Side-chain replacements in a minibinder against Shewanella GFA

A surface made largely of strands and loops poses a mixed chemical problem: a binder has to cover exposed nonpolar side chains while accommodating the charges and backbone groups between them. The site considered here is such a surface, on the glutathione-dependent formaldehyde-activating protein GFA from Shewanella.

The target sequence is: MPKNTLREGGCLCGAIRYQVEGEPFDADYCHCRSCQKSTGSAFGAWMDFNTIQVIWLKGQVTEFASSELIRRGFCDQCGTSLTYRHIQYPDYSTLSIASLDNANQIQPKYHIYTESQLNWLVIKDDCQRYPQGRSC

The starting minibinder, with 85 residues forming an N-terminal loop and two helices, is: GIFGPAYGKEPLSKEELREFIIKFFKHQVPRIKEYFSELLEFKLEEAKEKSEKEKEKITKEVMEMMMQAIKNAYETMIKELKKVQ

Folding the sequences together gives this model.
Amino acid sequence: MPKNTLREGGCLCGAIRYQVEGEPFDADYCHCRSCQKSTGSAFGAWMDFNTIQVIWLKGQVTEFASSELIRRGFCDQCGTSLTYRHIQYPDYSTLSIASLDNANQIQPKYHIYTESQLNWLVIKDDCQRYPQGRSC
Amino acid sequence: GIFGPAYGKEPLSKEELREFIIKFFKHQVPRIKEYFSELLEFKLEEAKEKSEKEKEKITKEVMEMMMQAIKNAYETMIKELKKVQ
């Protein structure tokens, strides 16, 4: 088995494609209101990489500044939410797990911002829950 | 998780950010070339029974995809550098 697993993903319409090399160093469900609104979903499911693990094969995300320092990337052709980043920490890149071609390969490890989790949402798992962000 | 970027870590200076942007996109180009080289080998093996004209069409299409990805990488680098000043 090779050391460096390769996975591909992209947006719904195929205008944006990426490859990630190796494993994400973290993965989570984020229940914050910004994730809910920007994805149009009950939560965001995210995987974290060192930026050098990511290759952009086709297209470029369009970014929205959801705050002074945060950029949320999406496909401007089909609307797929793809990325999250902090502009002062460019060596960290967060991508949507759901945007992988085989999204079952990466499983979130815990929940963050459960204080704003939608009350009709029930996710059955044994994962740790954090009302706000997780400390490192 | 959305890591806490301010958690115990100093943000990059503007010069460090600029240097990182350049380094990242220079690193990305050879990986793009490797990806499309491998894709081309795979597609030509799938098409080994096809005519030379059909194989040439496959090669042209894969090379166009590679050139567009490299162009996107450089355009992205320029956009990011403009944001830093």
């Amino acid at each position: 088995m090779p050391k460096n697993t390769l996975r591909e993903g992209g947006c719904l319409c195929g205008a944006i494609r990426y490859q990630v090399e190796g494993e994400p160093f973290d993965a989570d469900y984020c229940h914050c209101r910004s994730c809910q609104k920007s994805t149009g979903s009950a939560f965001g499911a995210w995987m974290d990489f060192n930026t050098i693990q990511v290759i952009w094969l086709k297209g470029q995300v369009t970014e929205f500044a959801s705050s002074e320092l945060i950029r949320r990337g999406f496909c401007d052709q089909c609307g797929t939410s793809l990325t999250y980043r902090h502009i002062q920490y460019p060596d960290y890149s967060t991508l949507s797990i759901a945007s992988l071609d085989n999204a079952n390969q990466i499983q979130p490890k815990y929940h963050i911002y459960t204080e704003s989790q939608l009350n009709w949402l029930v996710i059955k798992d044994d994962c740790q829950r954090y009302p706000q962000g997780r400390s490192c | 998780g959305i890591f806490g970027p301010a958690y115990g870590k100093e943000p990059l200076s503007k010069e460090e950010l600029r240097e990182f942007i350049i380094k990242f996109f220079k690193h990305q180009v050879p990986r793009i070339k490797e990806y499309f080289s491998e894709l081309l080998e795979f597609k030509l093996e799938e098409a080994k029974e096809k005519s030379e004209k059909e194989k040439e069409k496959i090669t042209k299409e894969v090379m166009e995809m590679m050139m567009q990805a490299i162009k996107n990488a450089y355009e992205t680098m320029i956009k990011e550098l403009k944001k830093v000043q």

All structures and effects on binding are computed predictions, with no experimental test behind them. Each trial makes one or more replacements in the reference, the best binder up to that point, and is compared with it.

Trial 1, R31K+K83E, ranks far higher and becomes the reference. In binder helix 1, Lys31 keeps the arginine's salt bridge to target Glu21 and its packing against Ile55, but gives up hydrogen bonds to the Ile52 and Gln53 backbone. In helix 2, Lys83 pairs with target Glu63 while lying near the positive Arg85; Glu83 reverses this, bridging to target Arg71 and Arg85 while lying near Glu63. A better charge match is a plausible cause, though the two replacements are not tested separately.

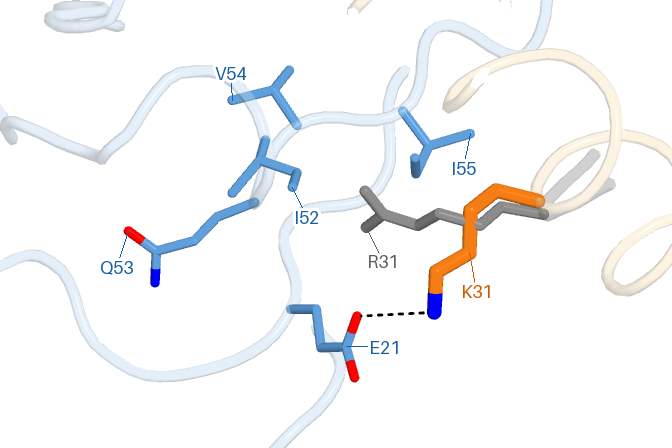
R31K beside target Glu21, Ile52, Gln53 and Ile55, with the old side chain gray, the new one orange and target residues blue. Here and below, any dashes link polar atoms that lie close in one sampled model; some don't hold up in repeat predictions, and the text doesn't count them.

Trial 2, L12W+F20H, ranks about level, so the reference stays. In the binder's loop, Trp12 lies against target Pro90 and Asp91 but lacks the leucine's backbone hydrogen bond to Gln88. In helix 1, His20 keeps the phenylalanine's contacts with target Pro90 and Asp91 and loses Thr51. Gains and losses may simply offset each other.

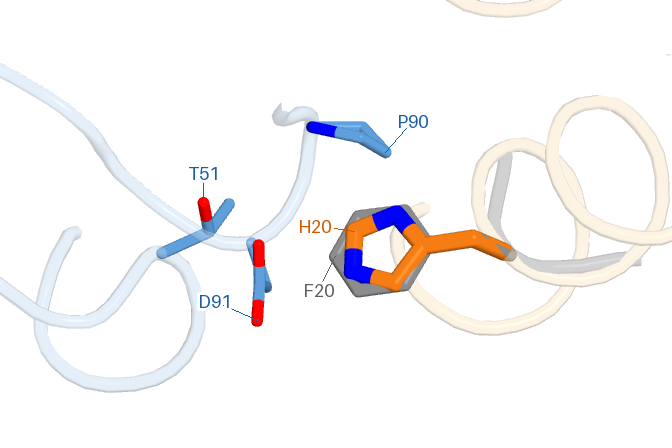
F20H with target Thr51, Pro90 and Asp91.

In trial 3, N72S leaves predicted binding essentially unchanged and is not kept. Asn72, in binder helix 2, hydrogen-bonds to target Gln60 and the backbone of Gly59. The shorter serine only rests against Gly59, which suggests that those bonds add little net benefit, as is common where water competes for polar groups.

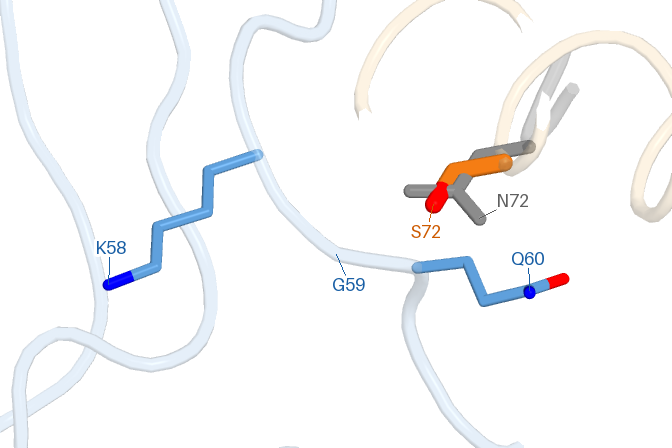
N72S with target Lys58, Gly59 and Gln60.

Trial 4, P5K, also ties with the reference and is set aside. The binder's loop exchanges a rigid proline against target Tyr92 for a flexible lysine against Phe25. Lysine's methylene groups can lie on an aromatic ring, so one modest nonpolar contact may be standing in for another.

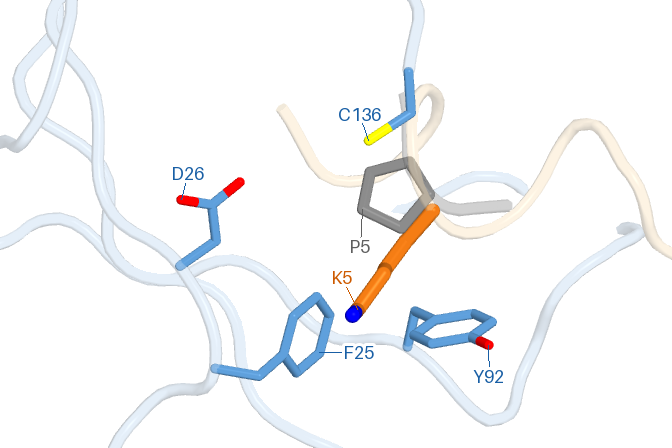
P5K with target Phe25, Asp26 and Tyr92.

With F3P+E75W, trial 5 ranks about the same, and neither replacement is retained. Binder Phe3 reaches from the loop to target Ile70, Tyr84 and His86, whereas Pro3 meets Tyr92. In helix 2, Trp75 loses the glutamate's hydrogen bond to target Gln60 and only grazes that residue. The contacts do not explain why losing the aromatic packing costs so little.

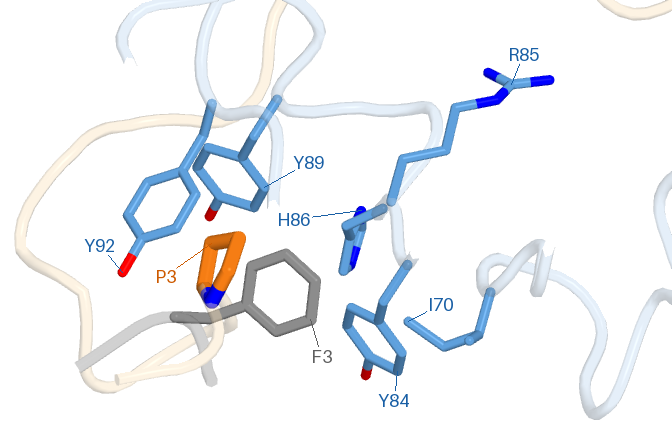
F3P with target Ile70, Tyr84, His86 and Tyr92.

Trial 6, F36Y, ranks far lower and is dropped. Phe36, in binder helix 1, makes only glancing contact with target Leu57, and the tyrosine variant cannot be placed reliably on the target. Perhaps there is no room for a hydroxyl at the tip of the ring, but without a dependable structure this remains a guess.

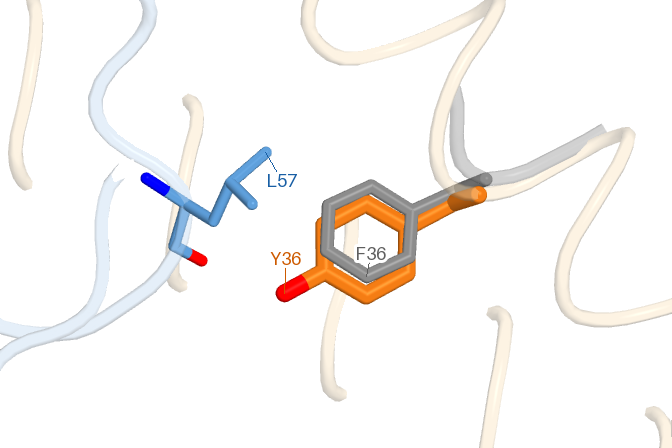
F36Y near target Leu57, with the variant laid onto the reference pose.

Trial 7, Q28K+E75D, makes no clear difference, and the reference stands. In binder helix 1, Lys28 still lies against target Ile55 but lacks the glutamine's hydrogen bonds to the Val54 and Trp56 backbone. An amide can both donate and accept along a strand edge, while lysine only donates. Binder Asp75 also loses the bond to target Gln60, yet the design tolerates both changes.

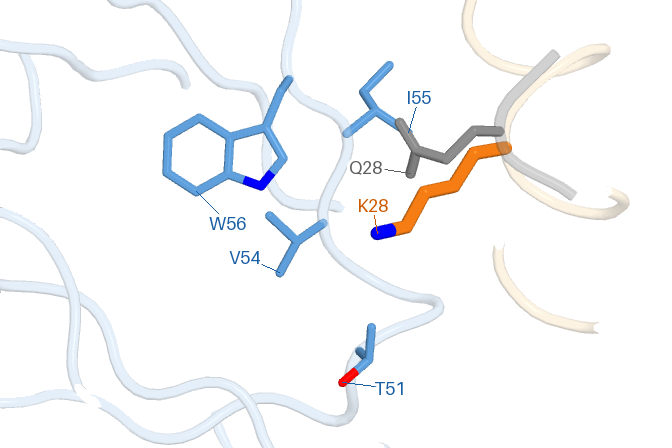
Q28K with target Val54, Ile55 and Trp56.

Trial 8, A69L+N72D, is predicted to bind far more weakly and is discarded. In the reference, helix 2 sets the small Ala69 against target Leu57, and binder Asn72 bonds to target Gly59 and Gln60. The variant has no trustworthy bound arrangement. Leucine may crowd a close fit, or aspartate may bring an unpaired charge near a backbone carbonyl. Since serine is tolerated at 72, lost hydrogen bonds alone are an unlikely explanation.

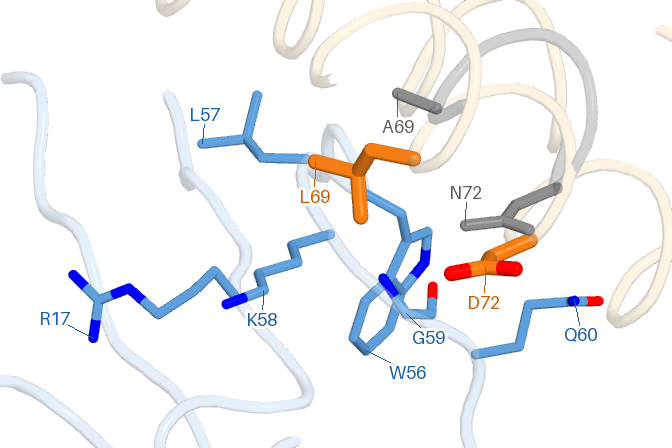
A69L+N72D near target Leu57, Gly59 and Gln60, with the variant laid onto the reference pose.

Trial 9 makes E75D alone, which ranks level and is not adopted. Shortening the binder's acid by one methylene removes its hydrogen bond to target Gln60. Together with trials 5 and 7, this suggests that the bond is dispensable.

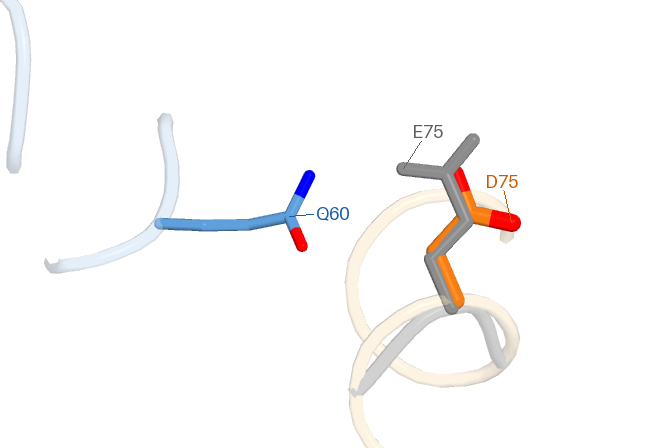
E75D with target Gln60.

In trial 10, F24D+F36H ranks about the same, leaving the reference in place. In binder helix 1, Phe24 packs against target Thr51, while Asp24 only brushes Thr51 and Ile52. Binder His36 stays at the fringe of target Leu57, like the phenylalanine. That this smaller polar ring is tolerated hints that tyrosine's difficulty at 36 concerns length more than polarity.

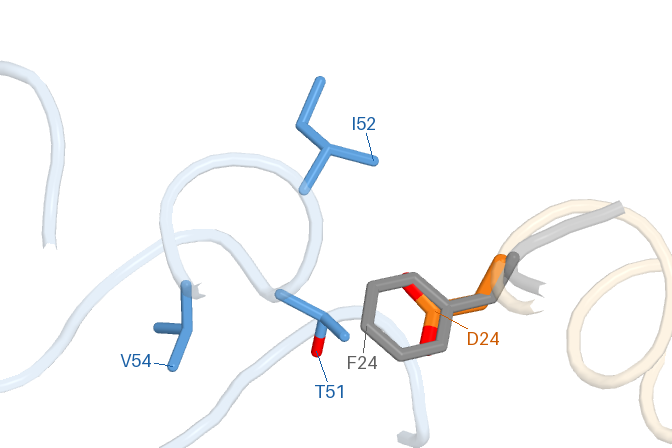
F24D with target Thr51, Ile52 and Val54.

Trial 11, L17Q, is predicted to bind more tightly and joins R31K+K83E in the new reference. Gln17, in binder helix 1, lies against target Gln88 and Pro90 just as leucine does. Elsewhere, binder Tyr7 gains packing with target Phe25 and hydrogen bonds to Asp26 and Asp48, while binder Gln28 loses its bond to the target's Val54 backbone. An amide may suit this partly polar target loop, but the local contacts do not explain the gain.

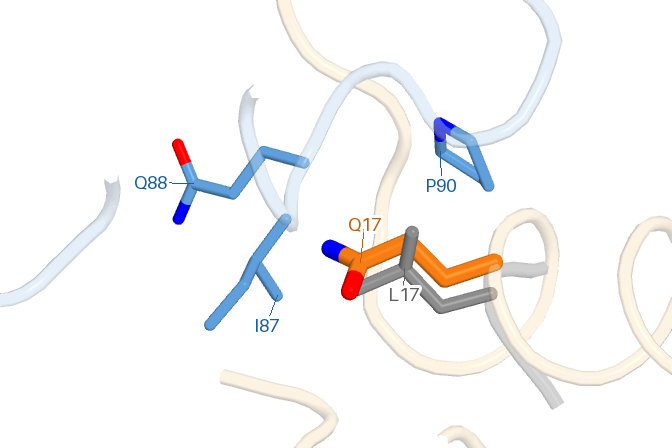
L17Q with target Ile87, Gln88 and Pro90.

Trial 12, G4V+F24M, ties with this new reference and is not kept. Val4 gives the binder's loop a contact with target Tyr92, where glycine merely skims Tyr89. Binder Met24 still covers target Thr51 and Ile52 but no longer Val54, and hydrogen bonds to target Trp56 and Gln60 disappear elsewhere. A flexible nonpolar chain seems an adequate substitute for the ring.

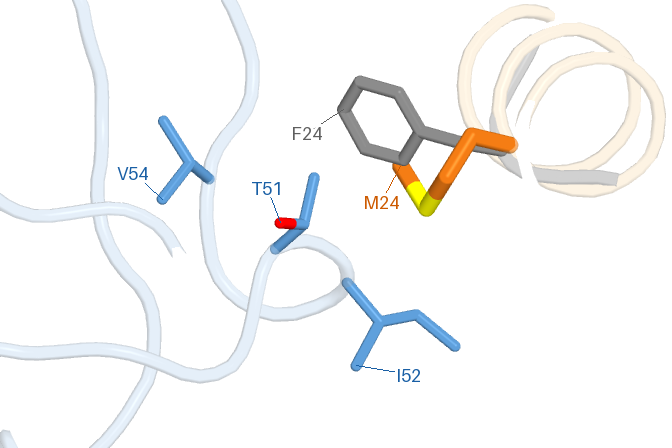
F24M with target Thr51, Ile52 and Val54.

For L12V+F24E, trial 13, predicted binding is again about the same, and the reference holds. Binder Val12 preserves both the packing against target Pro90 and the backbone bond to Gln88. Binder Glu24 keeps only target Thr51, losing Ile52 and Val54. Position 24 thus appears permissive, although its phenylalanine looks like a hydrophobic anchor.

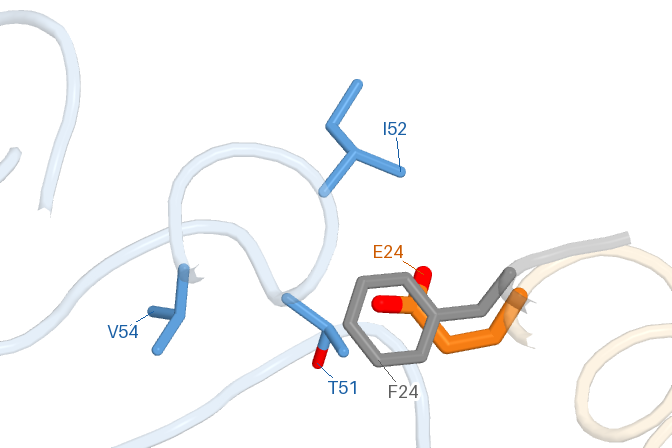
F24E with target Thr51, Ile52 and Val54.

Trial 14, Y7N, ranks neither higher nor lower and is set aside. The binder's loop tyrosine lies against target Phe25 and hydrogen-bonds to Asp26 and Asp48; asparagine gives all this up for a faint contact with Ser135. Those tyrosine contacts are therefore unlikely to account for the improvement in trial 11.

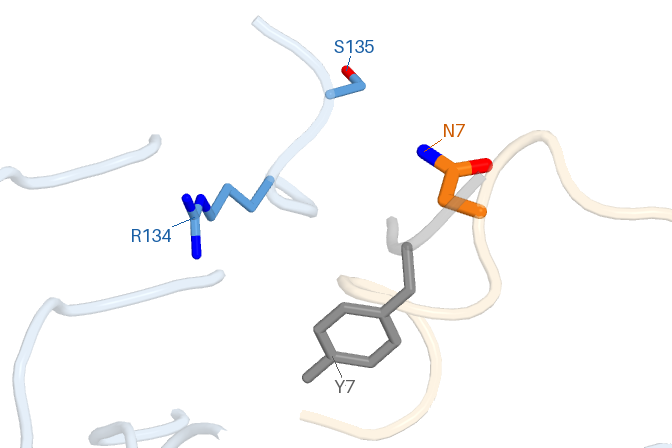
Y7N near target Arg134 and Ser135, with the old binder laid onto the new pose.

Trial 15, E10T+P11N, ranks lower and is dropped. Binder position 10 hardly meets target Tyr89 with either side chain. Binder Pro11 packs against target Gln88 and Tyr89, whereas Asn11 hydrogen-bonds to Tyr89, and the flanking binder residues Lys9 and Leu12 lose their backbone bonds to that target loop. Proline restricts backbone rotation and may hold this segment in register, though a contribution from E10T cannot be excluded.

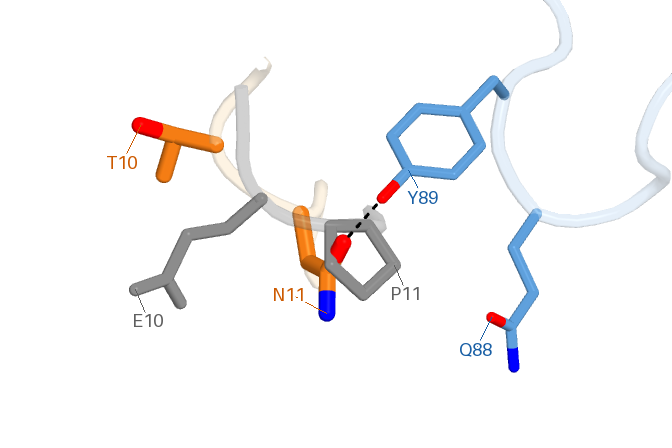
E10T+P11N with target Gln88 and Tyr89.

In trial 16, F20A ranks level with the reference, which is retained. Removing the ring from binder helix 1 ends the packing against target Thr51 and leaves only slight contact with Pro90 and Asp91. Binder Ile21 now meets target Pro90 and may partly compensate.

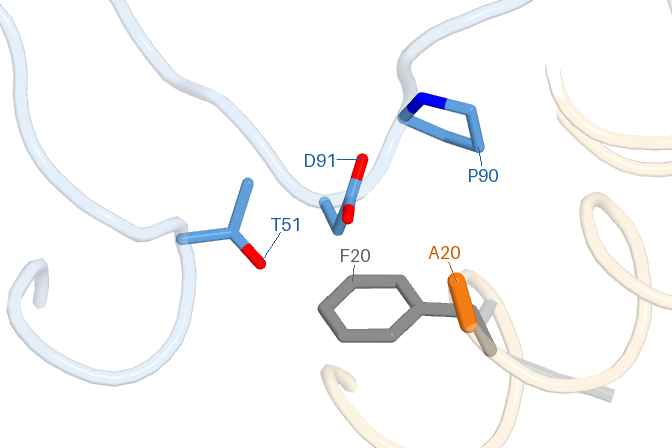
F20A with target Thr51, Pro90 and Asp91.

Trial 17, Y35T, is predicted to bind more weakly and is not kept. From binder helix 1, Tyr35 lies across target Leu57 and Glu8 and hydrogen-bonds to the glutamate. Threonine reaches only Leu57, and binder His27 and Gln28 lose bonds to the target backbone at Ile52 and Trp56, although a bond to Val54 returns. Tyrosine probably suits this spot because its ring covers nonpolar surface while carrying a hydroxyl out to the acid.

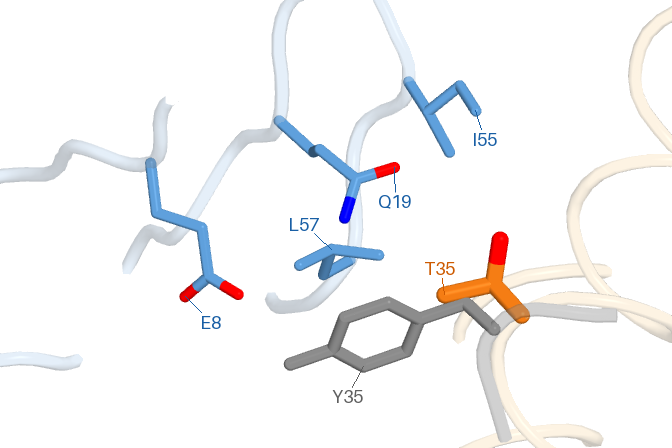
Y35T with target Glu8, Gln19, Ile55 and Leu57.

Trial 18, A6Y, leaves the ranking about unchanged and is not adopted. Ala6, in the binder's loop, scarcely reaches target Arg134, while tyrosine settles against Phe25 and Tyr92. Binder Lys9 loses its own contact with target Tyr92, so the new ring may redistribute packing more than add to it.

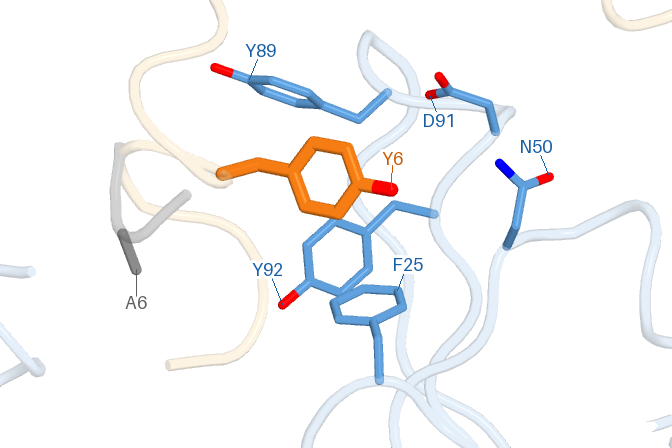
A6Y near target Phe25 and Tyr92, with the old binder laid onto the new pose.

The best design overall carries L17Q+R31K+K83E, ranks far higher than the start and has a confidently predicted interface. Its sequence is: GIFGPAYGKEPLSKEEQREFIIKFFKHQVPKIKEYFSELLEFKLEEAKEKSEKEKEKITKEVMEMMMQAIKNAYETMIKELKEVQ

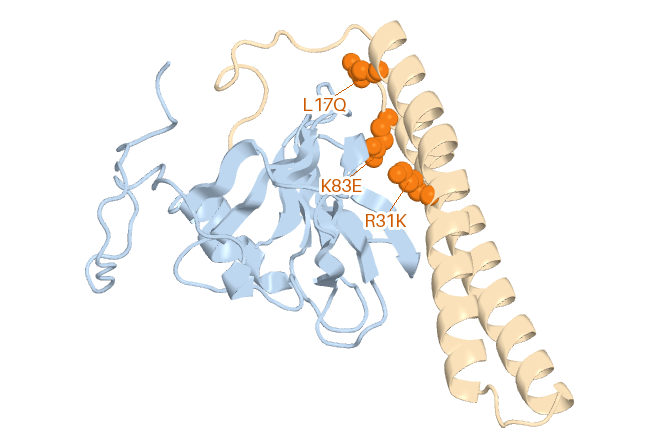
The final complex, with the target pale blue, the binder pale orange and the side chains of L17Q+R31K+K83E as orange spheres.

Against this target, the predictions favor a binder that matches the local charges, with Lys31 facing target Glu21 and Glu83 facing target Arg71 and Arg85, a benefit seen only for the pair. They prefer glutamine to leucine at binder position 17, beside target Gln88 and Pro90, and tyrosine to threonine at 35, spanning target Leu57 and Glu8. They also favor keeping the binder's Glu10 and Pro11, with the neighboring backbone bonded to target Gln88 and Tyr89.

The replacements to avoid in these models are Y35T, E10T+P11N and especially F36Y and A69L+N72D. The latter two both add bulk near target Leu57, so phenylalanine at binder position 36, alanine at 69 and a neutral polar residue at 72 are the safer choices. Binder positions 3 to 7, 12, 20, 24, 28 and 75 accept the replacements tried, and adding large aromatic rings among them brings no predicted gain.